The starting design is a 93-residue minibinder that rests one strand and one helix against its target, a cyanophage baseplate Pam3 plug gp18 domain-containing protein.

Target sequence, possibly one domain of the protein: MKTISLENRKSQSVIASLDGQNCTIRLNQMQSGLYMDLTVDGNPIIQGVPCLYANRIVRYSYLGFKGELFFLDNEGHSDPSYEGLTDRFPLYYITEAELVQ

Starting binder sequence: SRVKMLKLKFEDPDGNTIRVKVRLLPDGNLEVIITVLGESFVKRDGRYYIRDSNGREREISDSFFDNEDLPRVVRRVKRMFSQFADIFRSLLQ

On binder strand 1, K9 pairs backbone to backbone with target M1, while L8 and F10 flank that methionine and reach target E98 and Y92, respectively. Binder helix 2 runs from R79, at the target loop around N74, past Q83 and F84 on target L72, to I87 on target F70 and L91 against target R56, I94 and L99. Along its polar edge, binder S82, D86 and S90 hydrogen-bond to target H77, Y53 and the R56 backbone.

Every structure here is a prediction, and all statements about binding are drawn from those models without measurement. Each mutant is made from, and compared with, the best design so far, called the template.

I87V+S90L, on helix 2, is predicted to destabilize the complex. The shorter valine keeps target F70 and meets L72 but lets go of A54 and N55. Leucine at 90 covers those two residues, yet cannot replace the serine's hydrogen bond to the target R56 backbone. Either mutation could be responsible.

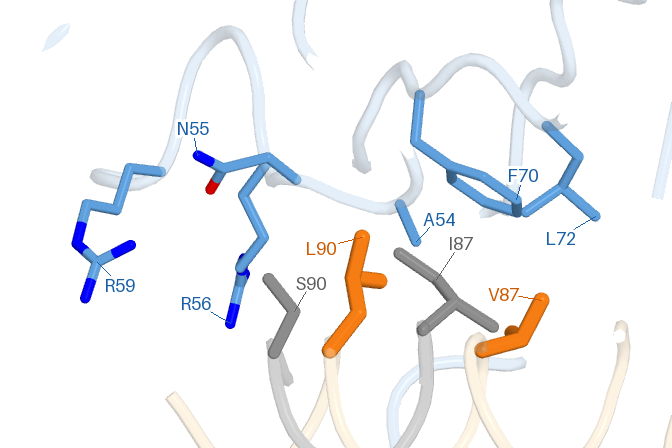
I87V+S90L near target A54, N55, R56 and F70, with old side chains gray, new ones orange and target residues blue. The close-ups each come from a single predicted structure, whose polar contacts are dashed; some don't hold up in repeat predictions, and the text doesn't count them.

Q83R+Q93Y is also predicted to destabilize the complex. Arginine retains the glutamine's contacts with target L72 and D73 and extends to N74, while binder R79 stops resting on target N74 and E75. The two arginines may compete for that loop, although an effect of the terminal tyrosine, which only grazes the target, cannot be excluded.

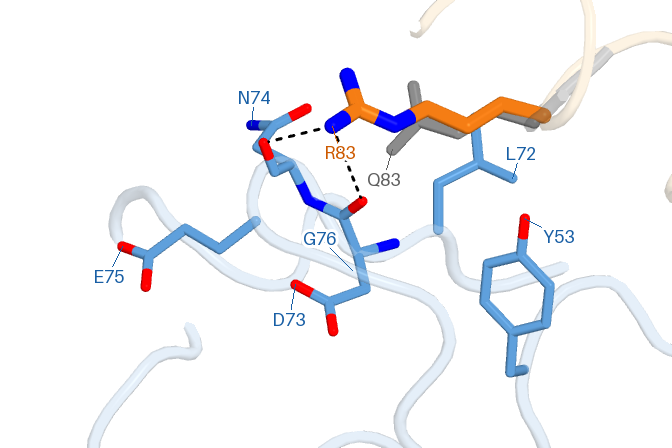
Q83R beside target Y53, L72, D73 and N74.

K7L, on strand 1, leaves predicted stability about the same and is not kept. The lysine only brushes target E98 and Q101, and leucine only E98, so there seems to be little for a hydrophobic side chain to bury.

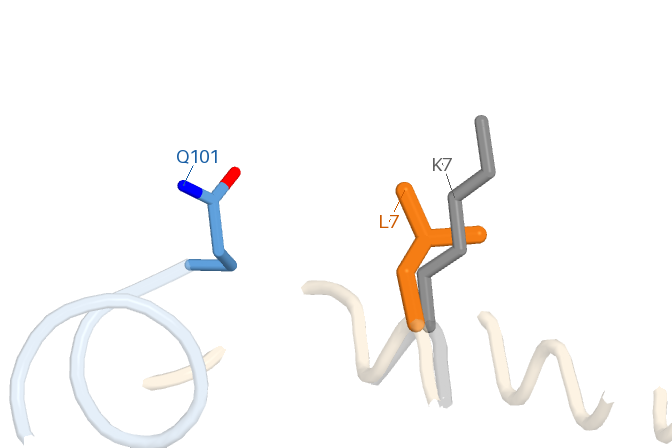
K7L with target Q101.

L91M, on helix 2, is predicted to stabilize the complex and becomes the template. Methionine lies against the same target residues as leucine: R56, I94 and L99. Its flexible, unbranched chain may settle among them more easily in this design, but the contacts alone do not explain the gain.

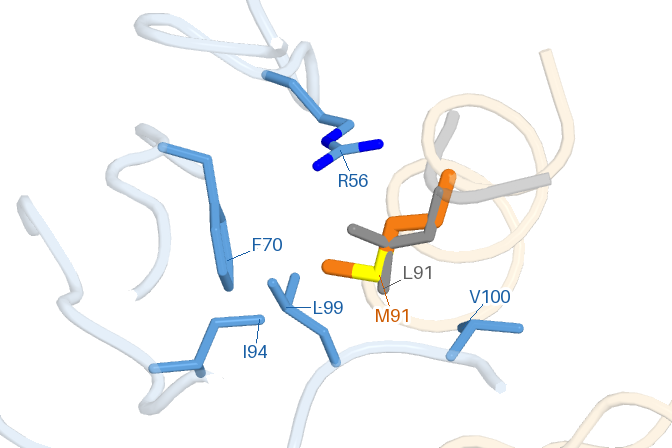
L91M among target R56, F70, I94 and L99.

M91D+Q93W is predicted to destabilize the complex greatly. Aspartate forms a salt bridge with target R56 but gives up I94 and L99, and binder S90 loses its bond to the target R56 backbone. The tryptophan finds no lasting contact. Probably the charge pair cannot repay the lost hydrophobic packing, though the two mutations are not tested apart.

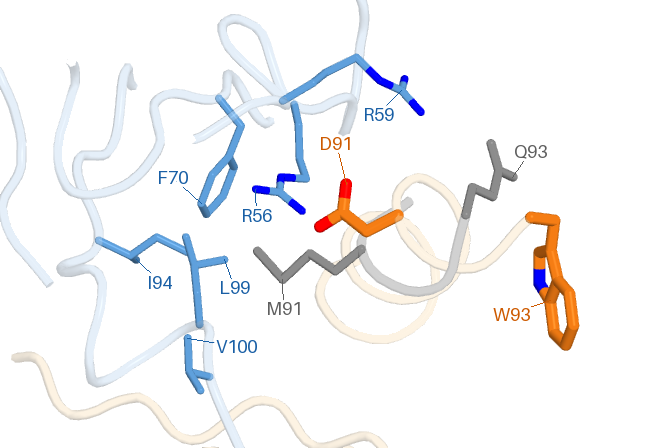
M91D+Q93W with target R56, R59, I94 and L99.

With K4R+F10N, the prediction is a destabilized complex. Binder loop position 4 skims target Q101 as either lysine or arginine. On strand 1, asparagine still touches target M1 and adds a hydrogen bond to T3. A small amide may cover the methionine less well than an aromatic ring, making F10N the likelier cause.

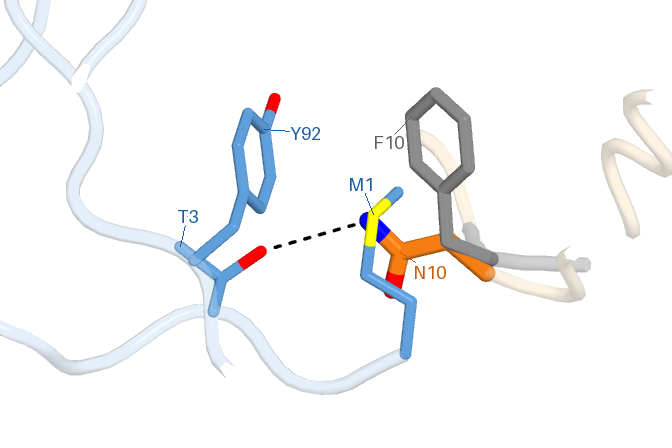
F10N near target M1, T3 and Y92.

L6V+L8K, both on strand 1, is predicted to destabilize the complex severely, and the binder can no longer be placed reliably. In the template, binder L6 hardly reaches the target, whereas L8 sits against target M1, I94 and E98. A charge in that largely nonpolar spot is a plausible cause, though L6V may contribute.

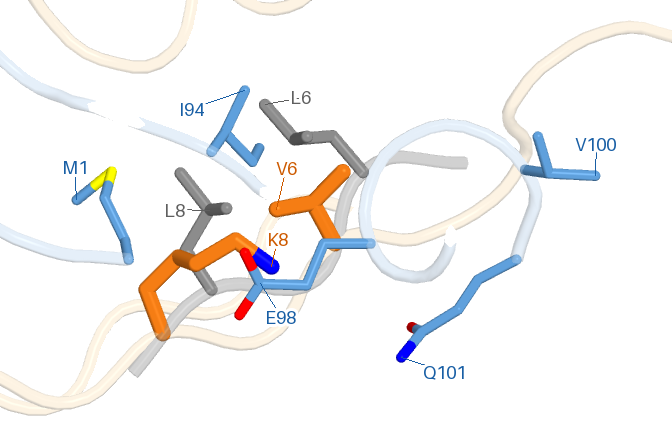
L6V+L8K with target M1, I94 and E98.

Q83F is predicted to be strongly destabilizing, leaving the binding position uncertain. The template's glutamine lies on target L72 and hydrogen-bonds to the D73 backbone. Phenylalanine cannot make that bond, and its rigid ring may be too bulky for the site.

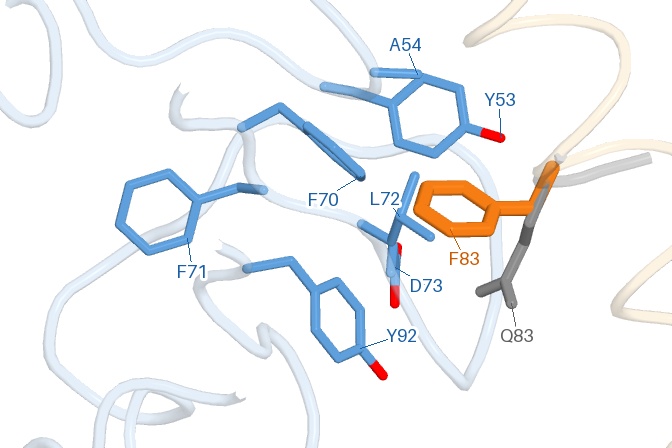
Q83F laid onto the template's pose, near target Y53, F70, L72 and D73.

A large destabilization is also predicted for F88N. Neither side chain at this helix 2 position contacts the target consistently, and the only interface change is that binder M91 meets target E68, which does not explain the result. The phenylalanine may instead support the binder's own core and hold the helix in place.

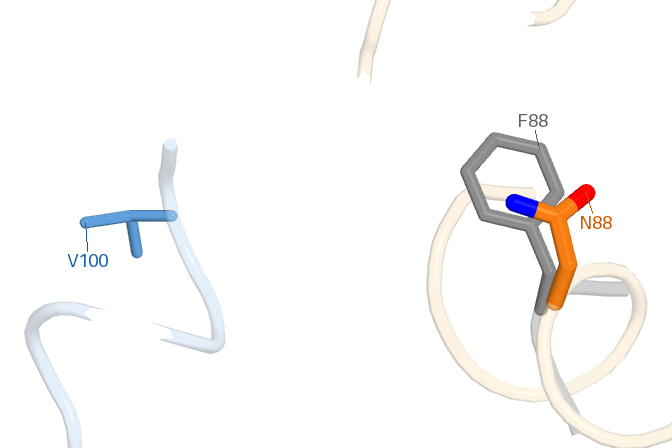
F88N with target V100.

S82E is predicted to stabilize the complex and joins L91M in the template. The serine's hydrogen bond to target H77 goes, and glutamate only grazes target Y53. One helical turn away, however, binder R79 gains hydrogen bonds to target Y53 and the backbones of D73 and G76. The benefit may be indirect, perhaps through glutamate favoring the helix or orienting the arginine.

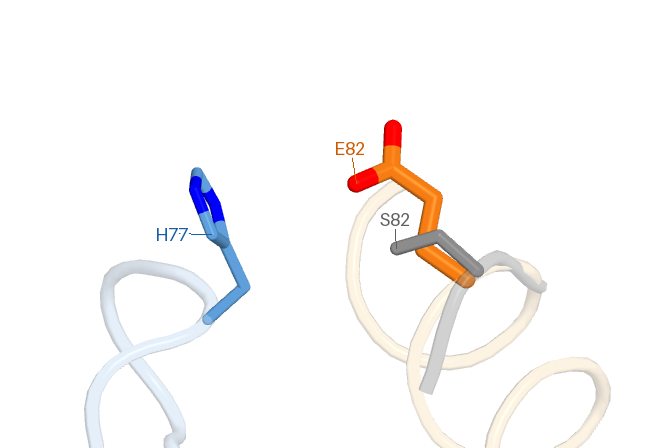
S82E beside target H77.

Q83I+I87Y is predicted to destabilize the complex sharply, and no dependable bound arrangement emerges. Isoleucine cannot supply the glutamine's hydrogen bonds to target N74 and the D73 backbone. Tyrosine brings a large ring and a hydroxyl to where binder I87 fits against target A54, N55 and F70. Both could do harm.

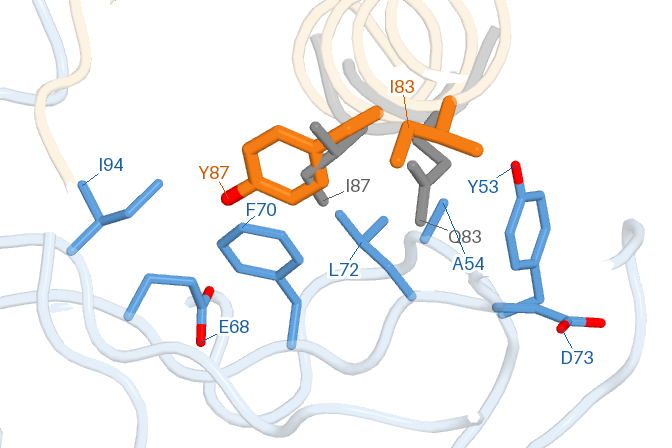
Q83I+I87Y with target A54, F70, L72 and D73.

R79Q makes no appreciable difference to predicted stability, so the template keeps arginine. Glutamine loses the bond to target Y53 but still rests on N74 and bonds to the D73 and G76 backbones. A neutral hydrogen-bond donor apparently serves this target loop as well as a charged one.

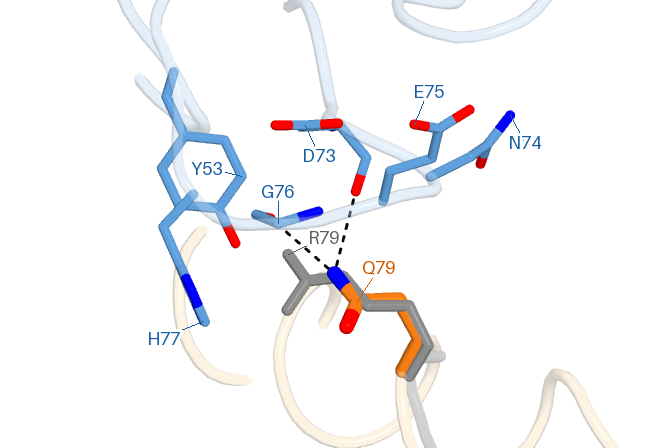
R79Q near target Y53, D73, N74 and G76.

K7L, tried on the current template, is again predicted to be neutral and is set aside. As before, leucine keeps a faint contact with target E98 and loses the one with Q101, suggesting that this side chain matters little.

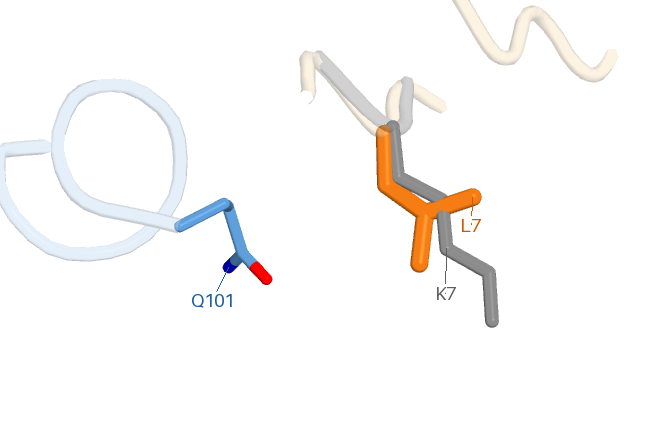
K7L beside target Q101.

F84R is predicted to destabilize the complex heavily, and its model gives no trustworthy placement of the binder. The phenylalanine lies against target M1 and L72, linking the patches used by the binder's strand and helix. Arginine would probably bury a charge between those nonpolar side chains.

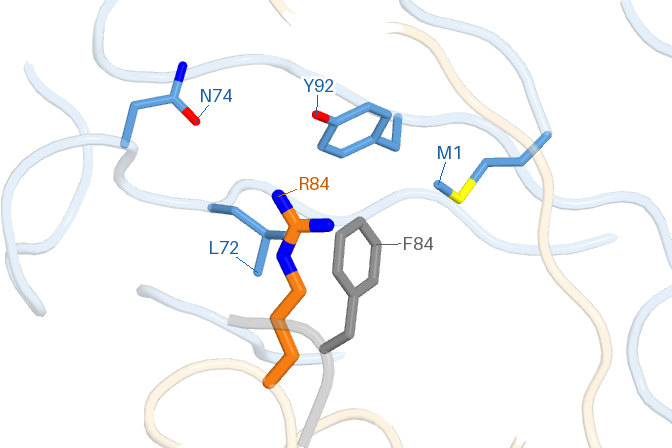
F84R among target M1, L72, N74 and Y92.

V3L+Q83N is predicted to stabilize the complex, and both mutations enter the template. The shorter asparagine keeps target L72 and the D73 backbone bond, and trades a hydrogen bond with target N74 for bonding and packing with Y53. Binder R79 meanwhile loses its bonds to target Y53, D73 and G76. Binder L3, in a loop, only skims target L99 and Q101, so Q83N looks the likelier source of the gain, but neither is tested alone.

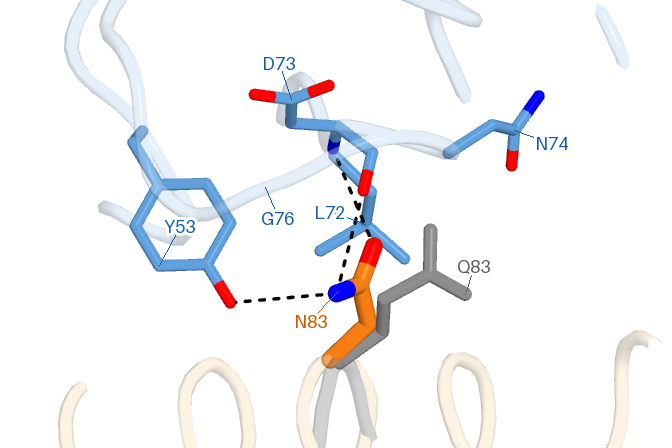
Q83N near target Y53, L72, D73 and N74.

I87F+M91L has no clear effect on predicted stability, and the template stands. Phenylalanine keeps target A54 and F70, drops N55 and L72, and reaches I94, while leucine at 91 withdraws from target F70 and I94. The ring may cover what the leucine vacates. New contacts elsewhere, including a salt bridge from binder R72 to target D87, may also compensate.

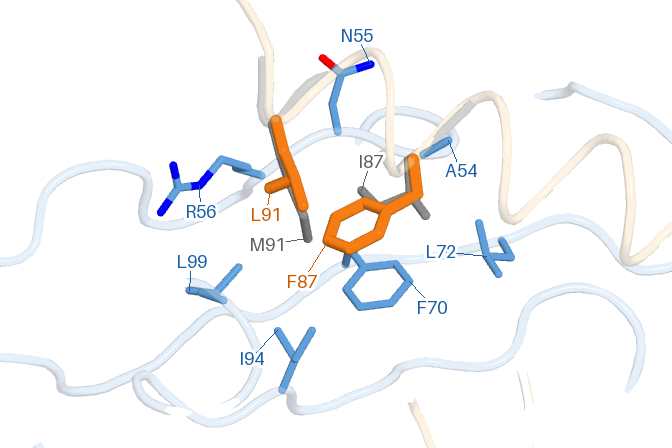
I87F+M91L with target A54, R56, F70, I94 and L99.

M91L alone is predicted to leave the complex about as stable, and methionine stays. Leucine holds target R56, I94 and L99 but loses F70, while binder R79 gains a hydrogen bond to target H77. Methionine's earlier advantage therefore seems to depend on the surrounding sequence.

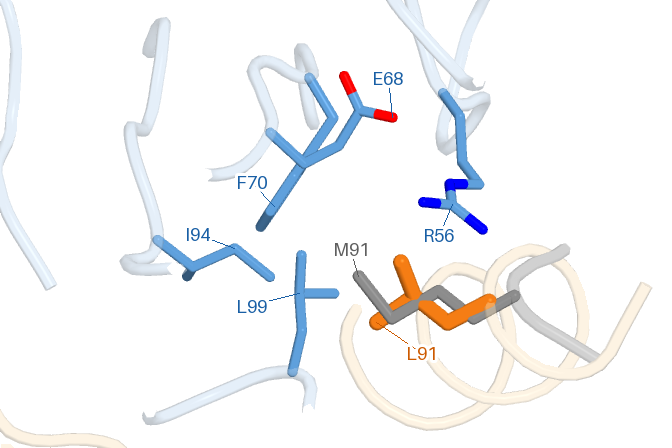
M91L among target R56, F70, I94 and L99.

The best design overall is V3L+S82E+Q83N+L91M. Its interface is modelled with confidence, and its complex is predicted to be far more stable than the starting one.

Final binder sequence: SRLKMLKLKFEDPDGNTIRVKVRLLPDGNLEVIITVLGESFVKRDGRYYIRDSNGREREISDSFFDNEDLPRVVRRVKRMFENFADIFRSMLQ

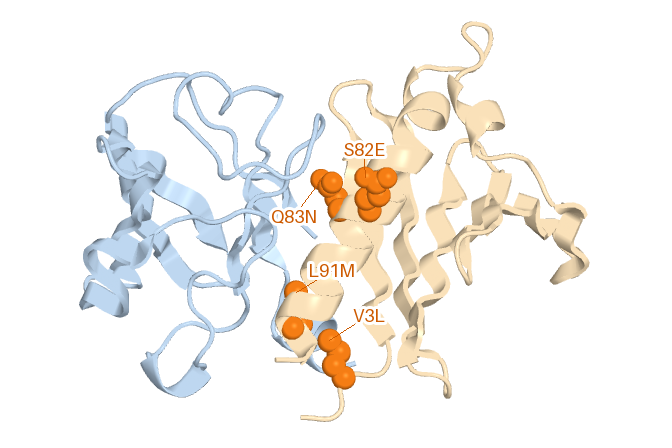
The whole final complex, with the target pale blue, the binder pale orange and the side chains that differ from the start as orange spheres.

The predictions favor a binder that surrounds target M1 with hydrophobic side chains, here L8, F10 and F84, while pairing with its backbone through K9. Helix 2 should continue that nonpolar surface over target F70, I94 and L99. Isoleucine at binder 87 with methionine or leucine at 91 serves, as does phenylalanine at 87 paired with leucine.

Toward target Y53 and the loop from D73 to H77, the models prefer polar partners. The best combination has glutamate at binder 82, which bonds to target H77 in the final model, a small amide at 83 that reaches target Y53 and the D73 backbone, and aspartate at 86, also on Y53. Binder position 79 accepts arginine or glutamine, and position 7 lysine or leucine.

The clearest things to avoid are arginine at binder 84, an aromatic ring at 83 and a small polar residue in place of F88, even though F88 makes no steady target contact. Paired mutations also argue against charges at binder 8 and 91 and against losing the ring at 10. Where nonpolar side chains meet this target, an added salt bridge or hydrogen bond does not appear to make up for lost hydrophobic packing.